# Side-chain replacements in a minibinder against a Neisseriaceae periplasmic protein

The target is a periplasmic protein from Neisseriaceae.

Target sequence: MNKLIRNSLMLSLGLLVAISAGAKDLKIAANNTAYAPEDVQKLASTAVKMGVKEPLSMNLAAGNLTVSGSSNTSCVIKVGTAKAPQIAGISCK

Starting minibinder: SREEIRRLILAVANGVKVIIGAFGDIVEQLKATGDRENLRDVVAEMRRIYRKKERVYREFEREYPELEEVEMLRRALREFRRLIREA

Co-folded model of the target and the binder:
């Protein structure tokens, strides 16, 4: 397999962490938010769909939530400054 | 192996479909709230991801043009482009 295909697959594999098959909650190792548990799980699920893998670290600062985990992918979700998050964007690297 | 390559291409195609779902939800929410600035930023992010995935597709198409999984990836990317265009 040539180097270009391998490198492209590495990027794409960060996006392959698929939808959890179980009904259990996602494992969150660190969470500095004051959001309700159901909102935390929804935000985490959004990041997992984009390729972030458990266990998750969630760091809120100035309306931006950084979600990272065991994969090379991390995401910043625009959530605003209200008590409840309002997803207004996502950028993953 | 050829079967390993098929699995990798299919995994990329399925990943694109998951991304389309996640962005589709965000786009619909932003359109419903009239948040044009954030919608523009989300569309820009979708275009960035699309370009990366299109490059992966072109490499697979060049190396393995006969594989059905390449066509599946192409169809997924066409769906992603449609989401971007219609956002």
């Amino acid at each position: 397999m040539n180097k270009l295909i391998r490198n492209s697959l590495m990027l794409s594999l960060g996006l392959l962490v698929a939808i959890s098959a179980g009904a259990k909650d996602l494992k969150i190792a660190a969470n500095n938010t004051a959001y309700a548990p159901e909102d935390v799980q929804k935000l985490a699920s959004t990041a997992v769909k984009m390729g972030v893998k458990e266990p998750l670290s969630m760091n809120l600062a100035a309306g931006n939530l950084t979600v990272s985990g065991s994969s090379n992918t991390s995401c910043v979700i625009k959530v605003g400054t209200a008590k409840a998050p309002q997803i207004a964007g996502i950028s993953c690297k | 192996s050829r079967e390993e390559i098929r699995r990798l291409i299919l995994a990329v195609a399925n990943g694109v479909k998951v991304i389309i779902g996640a962005f589709g939800d965000i786009v619909e929410q932003l359109k419903a709230t009239g948040d044009r600035e954030n919608l523009r930023d989300v569309v820009a992010e979708m275009r960035r991801i699309y370009r990366k995935k299109e490059r992966v597709y072109r490499e697979f198409e060049r190396e393995y043009p006969e594989l059905e999984e390449v066509e599946m990836l192409r169809r997924a990317l066409r769906e992603f482009r449609r989401l971007i265009r219609e956002a």

Every structure and outcome here comes from prediction, and no affinity has been measured.

## Helix 2 and the target's strands

The first mutant carries D41W in binder helix 2, where the aspartate forms a salt bridge with target K78. It ranks worse than the starting design, which stays as the current lead. No reliable pose emerges, plausibly because a bulky neutral ring suits the space beside the lysine less well than a small acid.

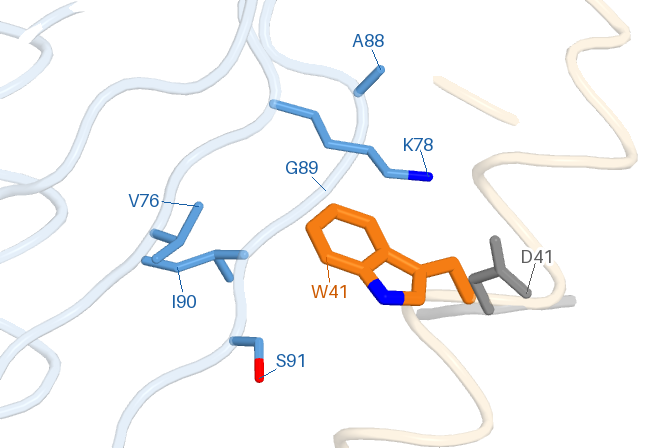
D41W laid onto the earlier pose near target K78, I90 and S91, with the old side chain gray, the new one orange and target residues blue. The close-ups each come from a single predicted structure, whose polar contacts are dashed; the text goes by what most predictions agree on, which may be fewer bonds.

N38G replaces a nearby binder asparagine that hydrogen-bonds to target K78 and rests against A88. The mutant is predicted to bind worse, and its placement is uncertain. Glycine has no side chain for either contact and may also loosen the helix.

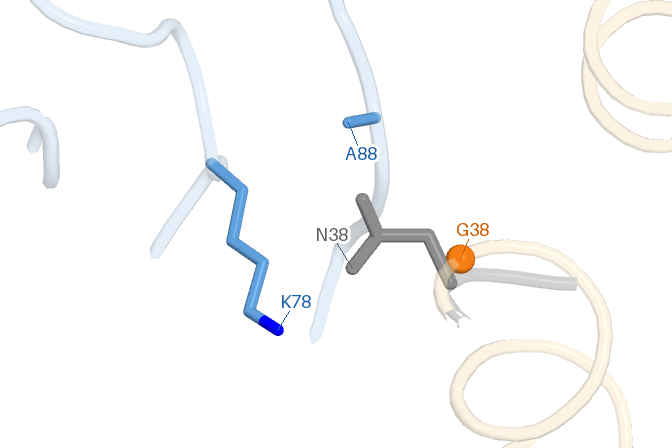
N38G laid onto the earlier pose, beside target K78 and A88.

Farther along helix 2, K52L changes a lysine that has no consistent partner on the target. This mutant underperforms in silico. It has no dependable pose, and the contacts do not explain the decline.

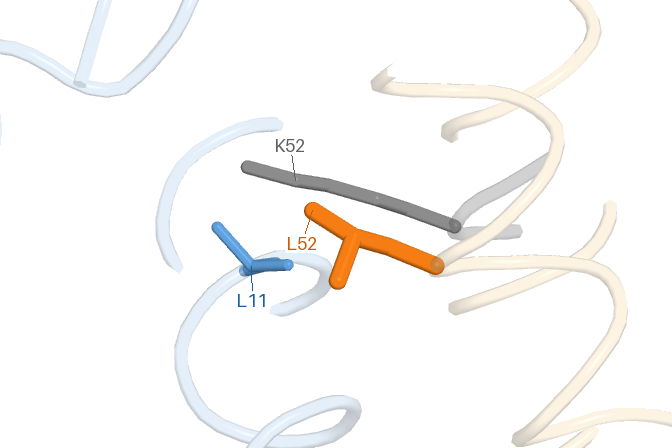
K52L, shown with target L11.

N38Y puts an aromatic ring in place of the asparagine that meets target K78 and A88. The result is inferior by the score and cannot be placed reliably. Tyrosine can hydrogen-bond, but its hydroxyl lies much farther from the backbone, probably too far to stand in for the amide.

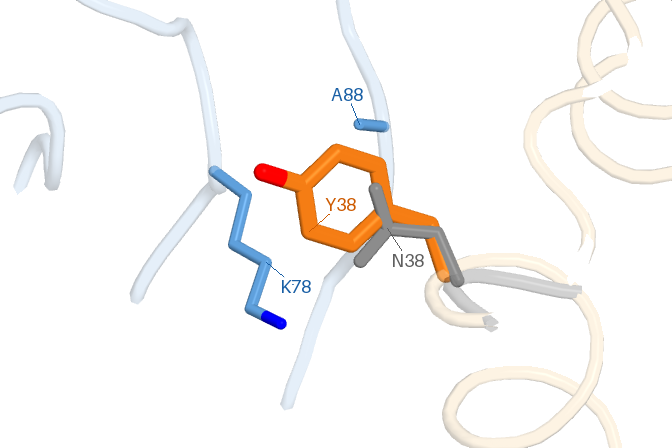
N38Y overlaid on the earlier pose, with target K78 and A88.

## Contacts with the target's N-terminal segment and around its A88

In binder helix 1, A11L enlarges an alanine that only grazes target L16. The mutant is expected to be a weaker binder, and its pose is unresolved. A larger hydrophobe might seem a natural partner for leucine, but there may be little room for one here.

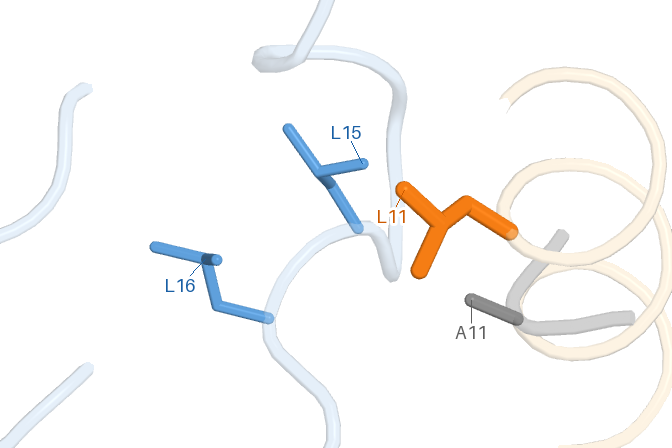
A11L beside target L15 and L16.

N38H swaps the binder amide that contacts target K78 and A88 for an imidazole. It ranks worse than the current lead, with no convincing pose. Since glycine, tyrosine and histidine all fall short, the site seems to depend on asparagine's particular size and hydrogen-bonding geometry.

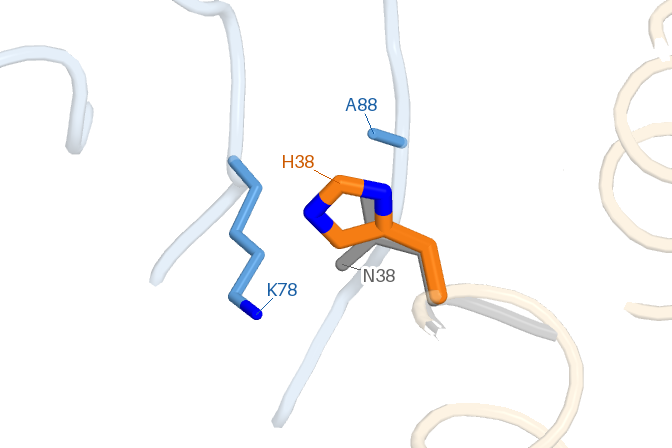
N38H placed on the earlier pose, next to target K78 and A88.

With A11F, the binder alanine that brushes target L16 becomes phenylalanine. Binding is predicted to be worse, and no clear arrangement of the complex emerges. Both larger hydrophobes thus trail alanine, which suggests a preference for a small residue, although so faint a contact is thin evidence for the cause.

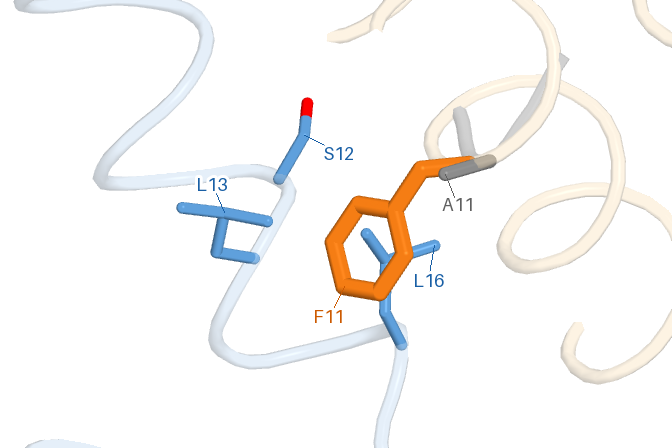
A11F laid onto the earlier pose, with target S12, L13 and L16.

F60I, in helix 2, replaces a phenylalanine lying against target L9. The mutant underperforms in silico and lacks a trustworthy pose. Isoleucine is smaller and branches at the beta carbon, so it may fill the ring's space poorly or sit less comfortably in the helix.

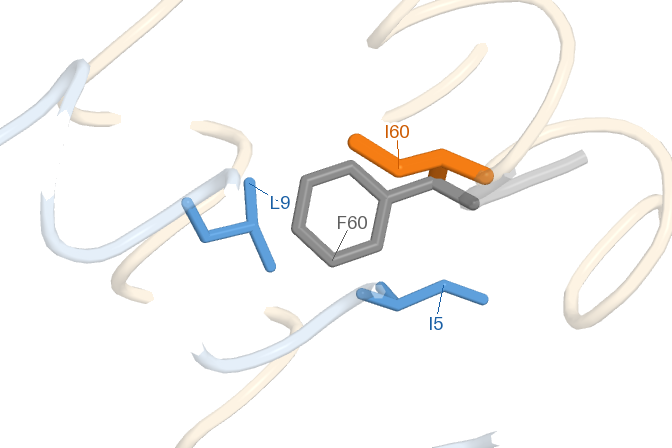
F60I near target I5 and L9.

L30M alters the helix 1 leucine that leans on target A88. By the score it is inferior to the current lead, still the starting design. Its contacts cannot be assigned with confidence, but flexible methionine may cover the small alanine less snugly than leucine does.

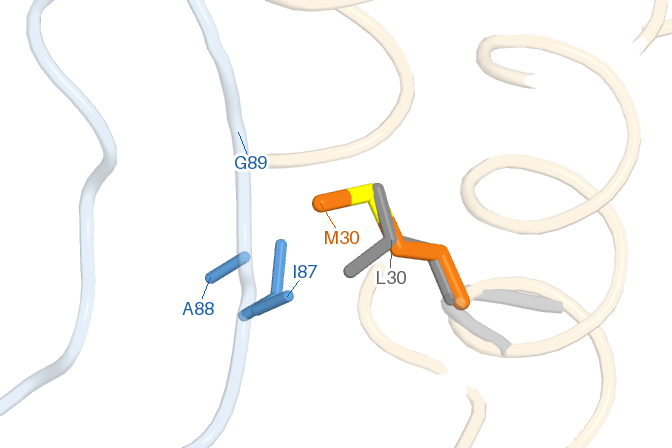
L30M overlaid on the earlier pose, by target I87, A88 and G89.

## The target's loop and strand from Q86 to C92

T33R replaces a helix 1 threonine that makes no consistent contact with the target. The mutant ranks far better and becomes the current lead, so R33 is carried forward.

The arginine lies against target Q86 and hydrogen-bonds to the backbone of I87. Reach probably matters: its long stem offers a packing surface while carrying a hydrogen-bond donor across a gap that threonine cannot span. The binder also shifts, bringing its I19 against target M50. Three polar links disappear: binder Q29 to the target I87 backbone, binder D41 to target K78, and binder E45 to the target C92 backbone. The gain may therefore reflect the new seating as well as the arginine's own contacts.

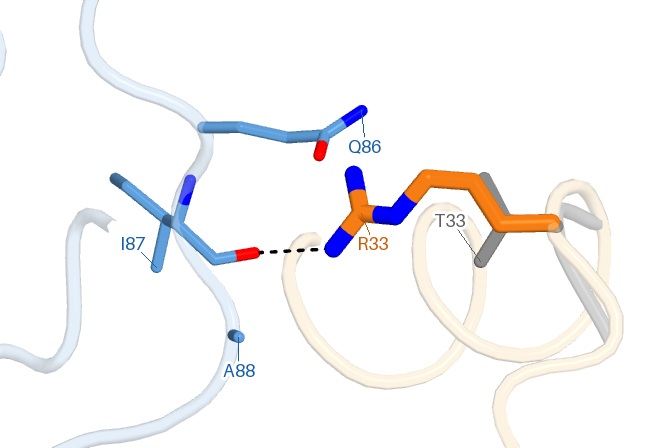
T33R with target Q86, I87 and A88.

On this background, R48M removes a helix 2 arginine that hydrogen-bonds to the backbone of target C92. The mutant is predicted to bind worse. The binder moves, and methionine finds no lasting partner, presumably because it keeps much of arginine's length but cannot donate a hydrogen bond.

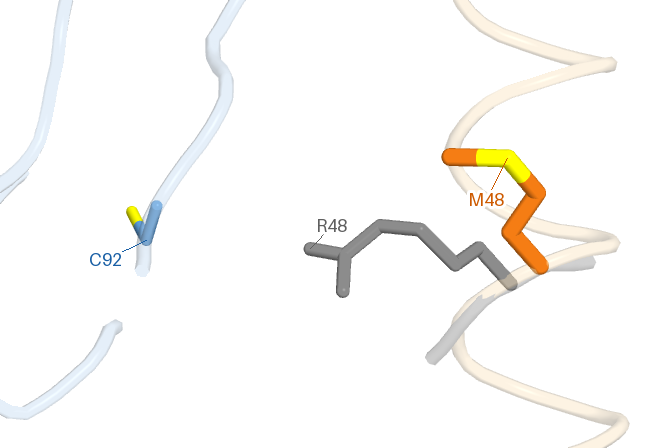
R48M beside target C92.

R33I puts isoleucine where the binder's arginine meets target Q86 and the I87 backbone. It is far inferior by the score, and the pose becomes uncertain. Isoleucine is short and beta-branched like the original threonine, which supports the idea that this position needs reach and a polar tip.

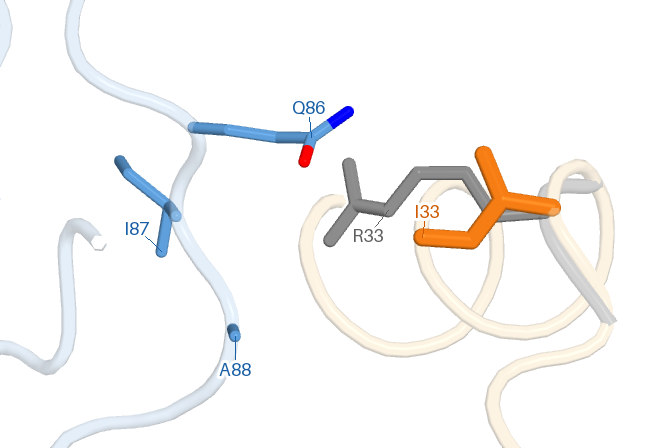
R33I laid onto the earlier pose, with target Q86, I87 and A88.

N38G now appears alongside R33, in a lead whose asparagine hydrogen-bonds to target K78 and touches both K78 and A88. This mutant is expected to be a much weaker binder and has no reliable pose. The arginine apparently cannot make up for what the asparagine supplies.

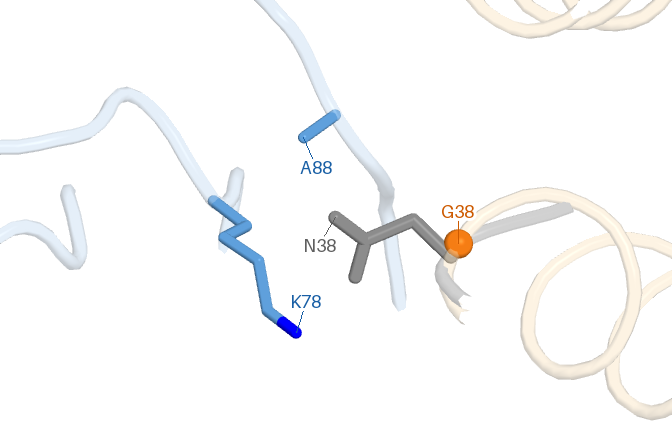
N38G overlaid on the earlier design's pose, near target K78 and A88.

R48E reverses the charge of the binder residue that bonds to the target C92 backbone. It underperforms by a wide margin in silico. The pose changes, and the glutamate makes no persistent contact. Like methionine it cannot donate the hydrogen bond, and a negative charge near backbone carbonyls could account for the heavier penalty.

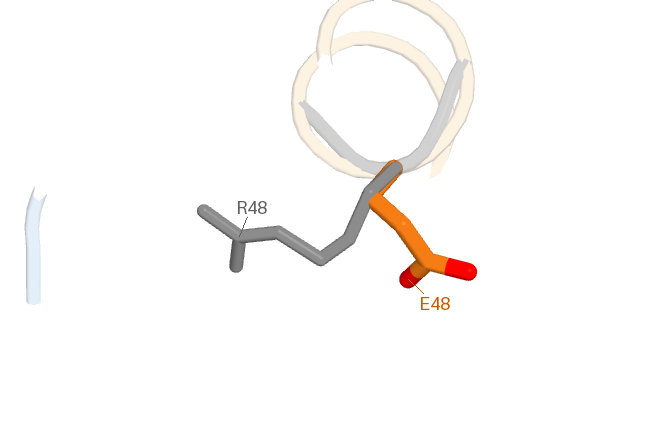
R48E with the old binder laid onto the new pose, where no target residue is close enough to be drawn.

## Helix 1 against target K49, M50 and I90

A22Y enlarges a binder alanine that sits against K49 in a target helix. Predicted binding is far worse, with no dependable placement. An alanine already in contact implies that the helices approach closely, so tyrosine probably has too little room.

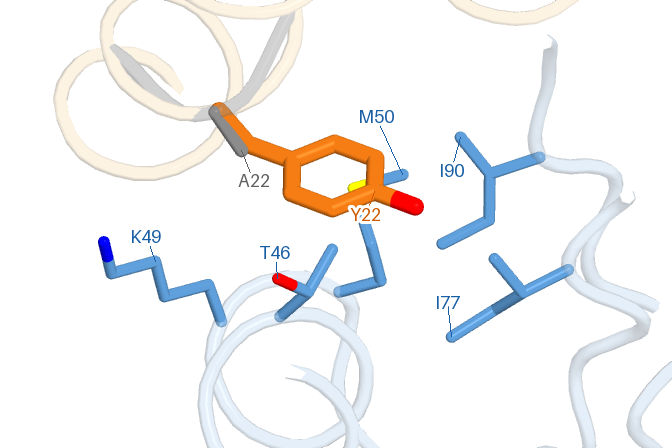
A22Y laid onto the earlier pose, among target T46, K49, M50, I77 and I90.

One turn along the binder helix, I26Y replaces an isoleucine nestled against target I87 and I90. The mutant ranks far worse, and its pose is unresolved. A long, rigid ring with a polar hydroxyl is likely a poor fit for this cluster of aliphatic side chains.

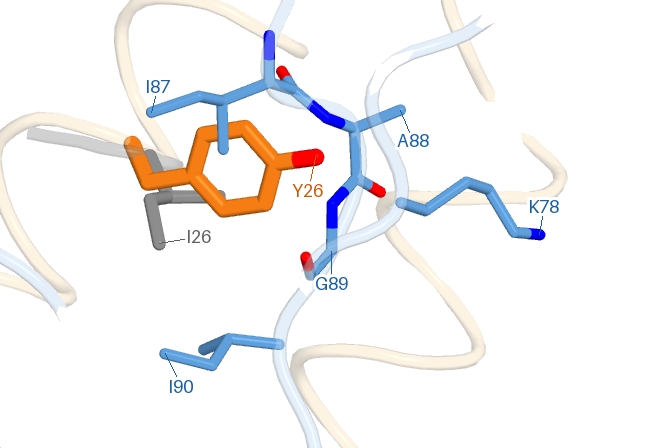
I26Y placed on the earlier pose, with target K78, I87, A88, G89 and I90.

F23L trims the binder phenylalanine that contacts target M50 and I90. It outperforms the current lead in silico and takes its place, so L23 is carried forward with R33. Leucine keeps the M50 contact and gives up I90, while the binder shifts and its E45 regains the hydrogen bond to the target C92 backbone. The smaller hydrophobe may let the helices settle in a way that suits the polar contacts along the strand.

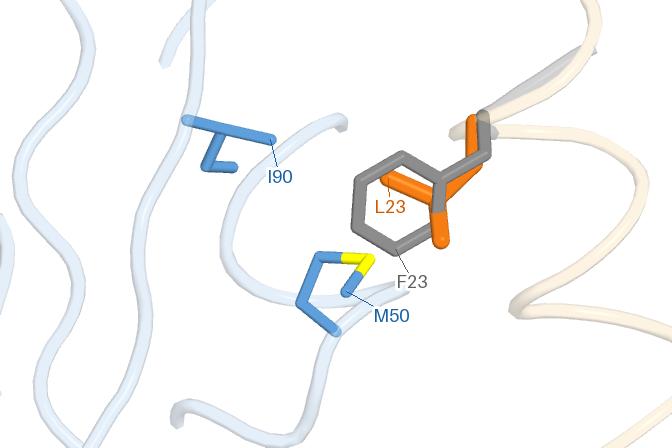
F23L with the old binder laid onto the new pose, beside target M50 and I90.

## The flanks of the interface

F60V changes a helix 2 phenylalanine that, in the current lead, has no regular contact with the target. The mutant is predicted to bind worse. Yet valine touches target L9, binder E4 gains a salt bridge with target R6, and binder I5 meets target R6 and L9. These added contacts do not explain the decline. As with isoleucine here, a smaller beta-branched residue may support the binder's own fold less well.

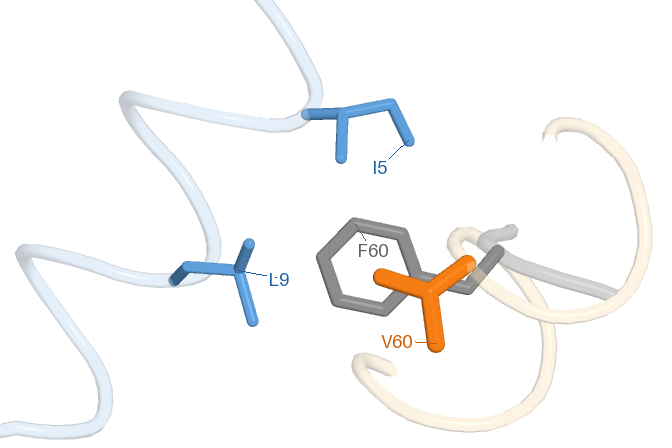
F60V near target I5 and L9.

R33Q substitutes glutamine for the binder arginine that lies along target Q86 and bonds to the I87 backbone. It ranks worse, leaving the current lead unchanged. Glutamine only skims Q86 and loses the hydrogen bond. Taken with threonine and isoleucine, this suggests that polarity is not enough without arginine's length, and perhaps its charge.

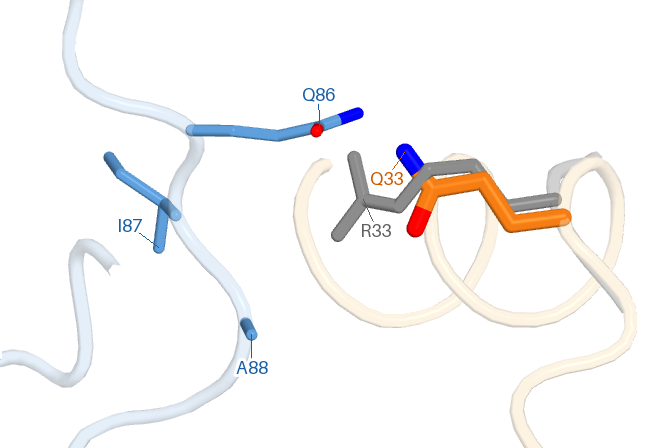
R33Q with target Q86, I87 and A88.

## What this target wants from a binder

The best design of the series combines T33R and F23L. It ranks far better than the start, and its interface is predicted with confidence.

Best design: SREEIRRLILAVANGVKVIIGALGDIVEQLKARGDRENLRDVVAEMRRIYRKKERVYREFEREYPELEEVEMLRRALREFRRLIREA

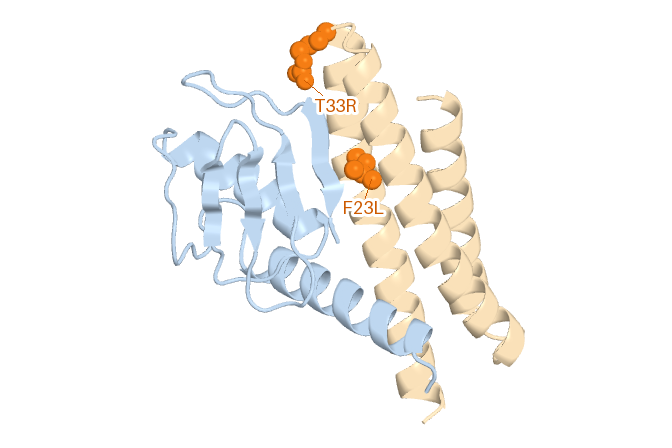
The whole final complex, with the target pale blue, the binder pale orange and the side chains changed by F23L and T33R as orange spheres.

The predictions favor a compact aliphatic face on binder helix 1. Its V18 and A22 meet target K49, its I19 and L23 meet target M50, its I26 lies against target I87 and I90, and its L30 covers target A88. Fit appears to count for more than bulk: alanine at 22 and isoleucine at 26 are strongly preferred to tyrosine, and leucine is preferred to phenylalanine at 23 and to methionine at 30.

Beside that face, they favor polar side chains of suitable reach. Binder position 33 does best with arginine, extending to target Q86 and the I87 backbone, and position 38 with asparagine, against target K78 and A88. Binder E45, which is never varied, hydrogen-bonds to target S91 and the C92 backbone. Arginine is also preferred at binder position 48, although its bond to C92 is not among the best design's contacts.

The predictions disfavor bulky rings at binder positions 22, 26, 38 and 41, glycine at 38, shorter residues at 33 and an acid at 48. They also favor leaving binder A11, K52 and F60 alone, even though these lie outside the final interface. Extra contacts with the target's N-terminal segment are no guarantee of better predicted binding.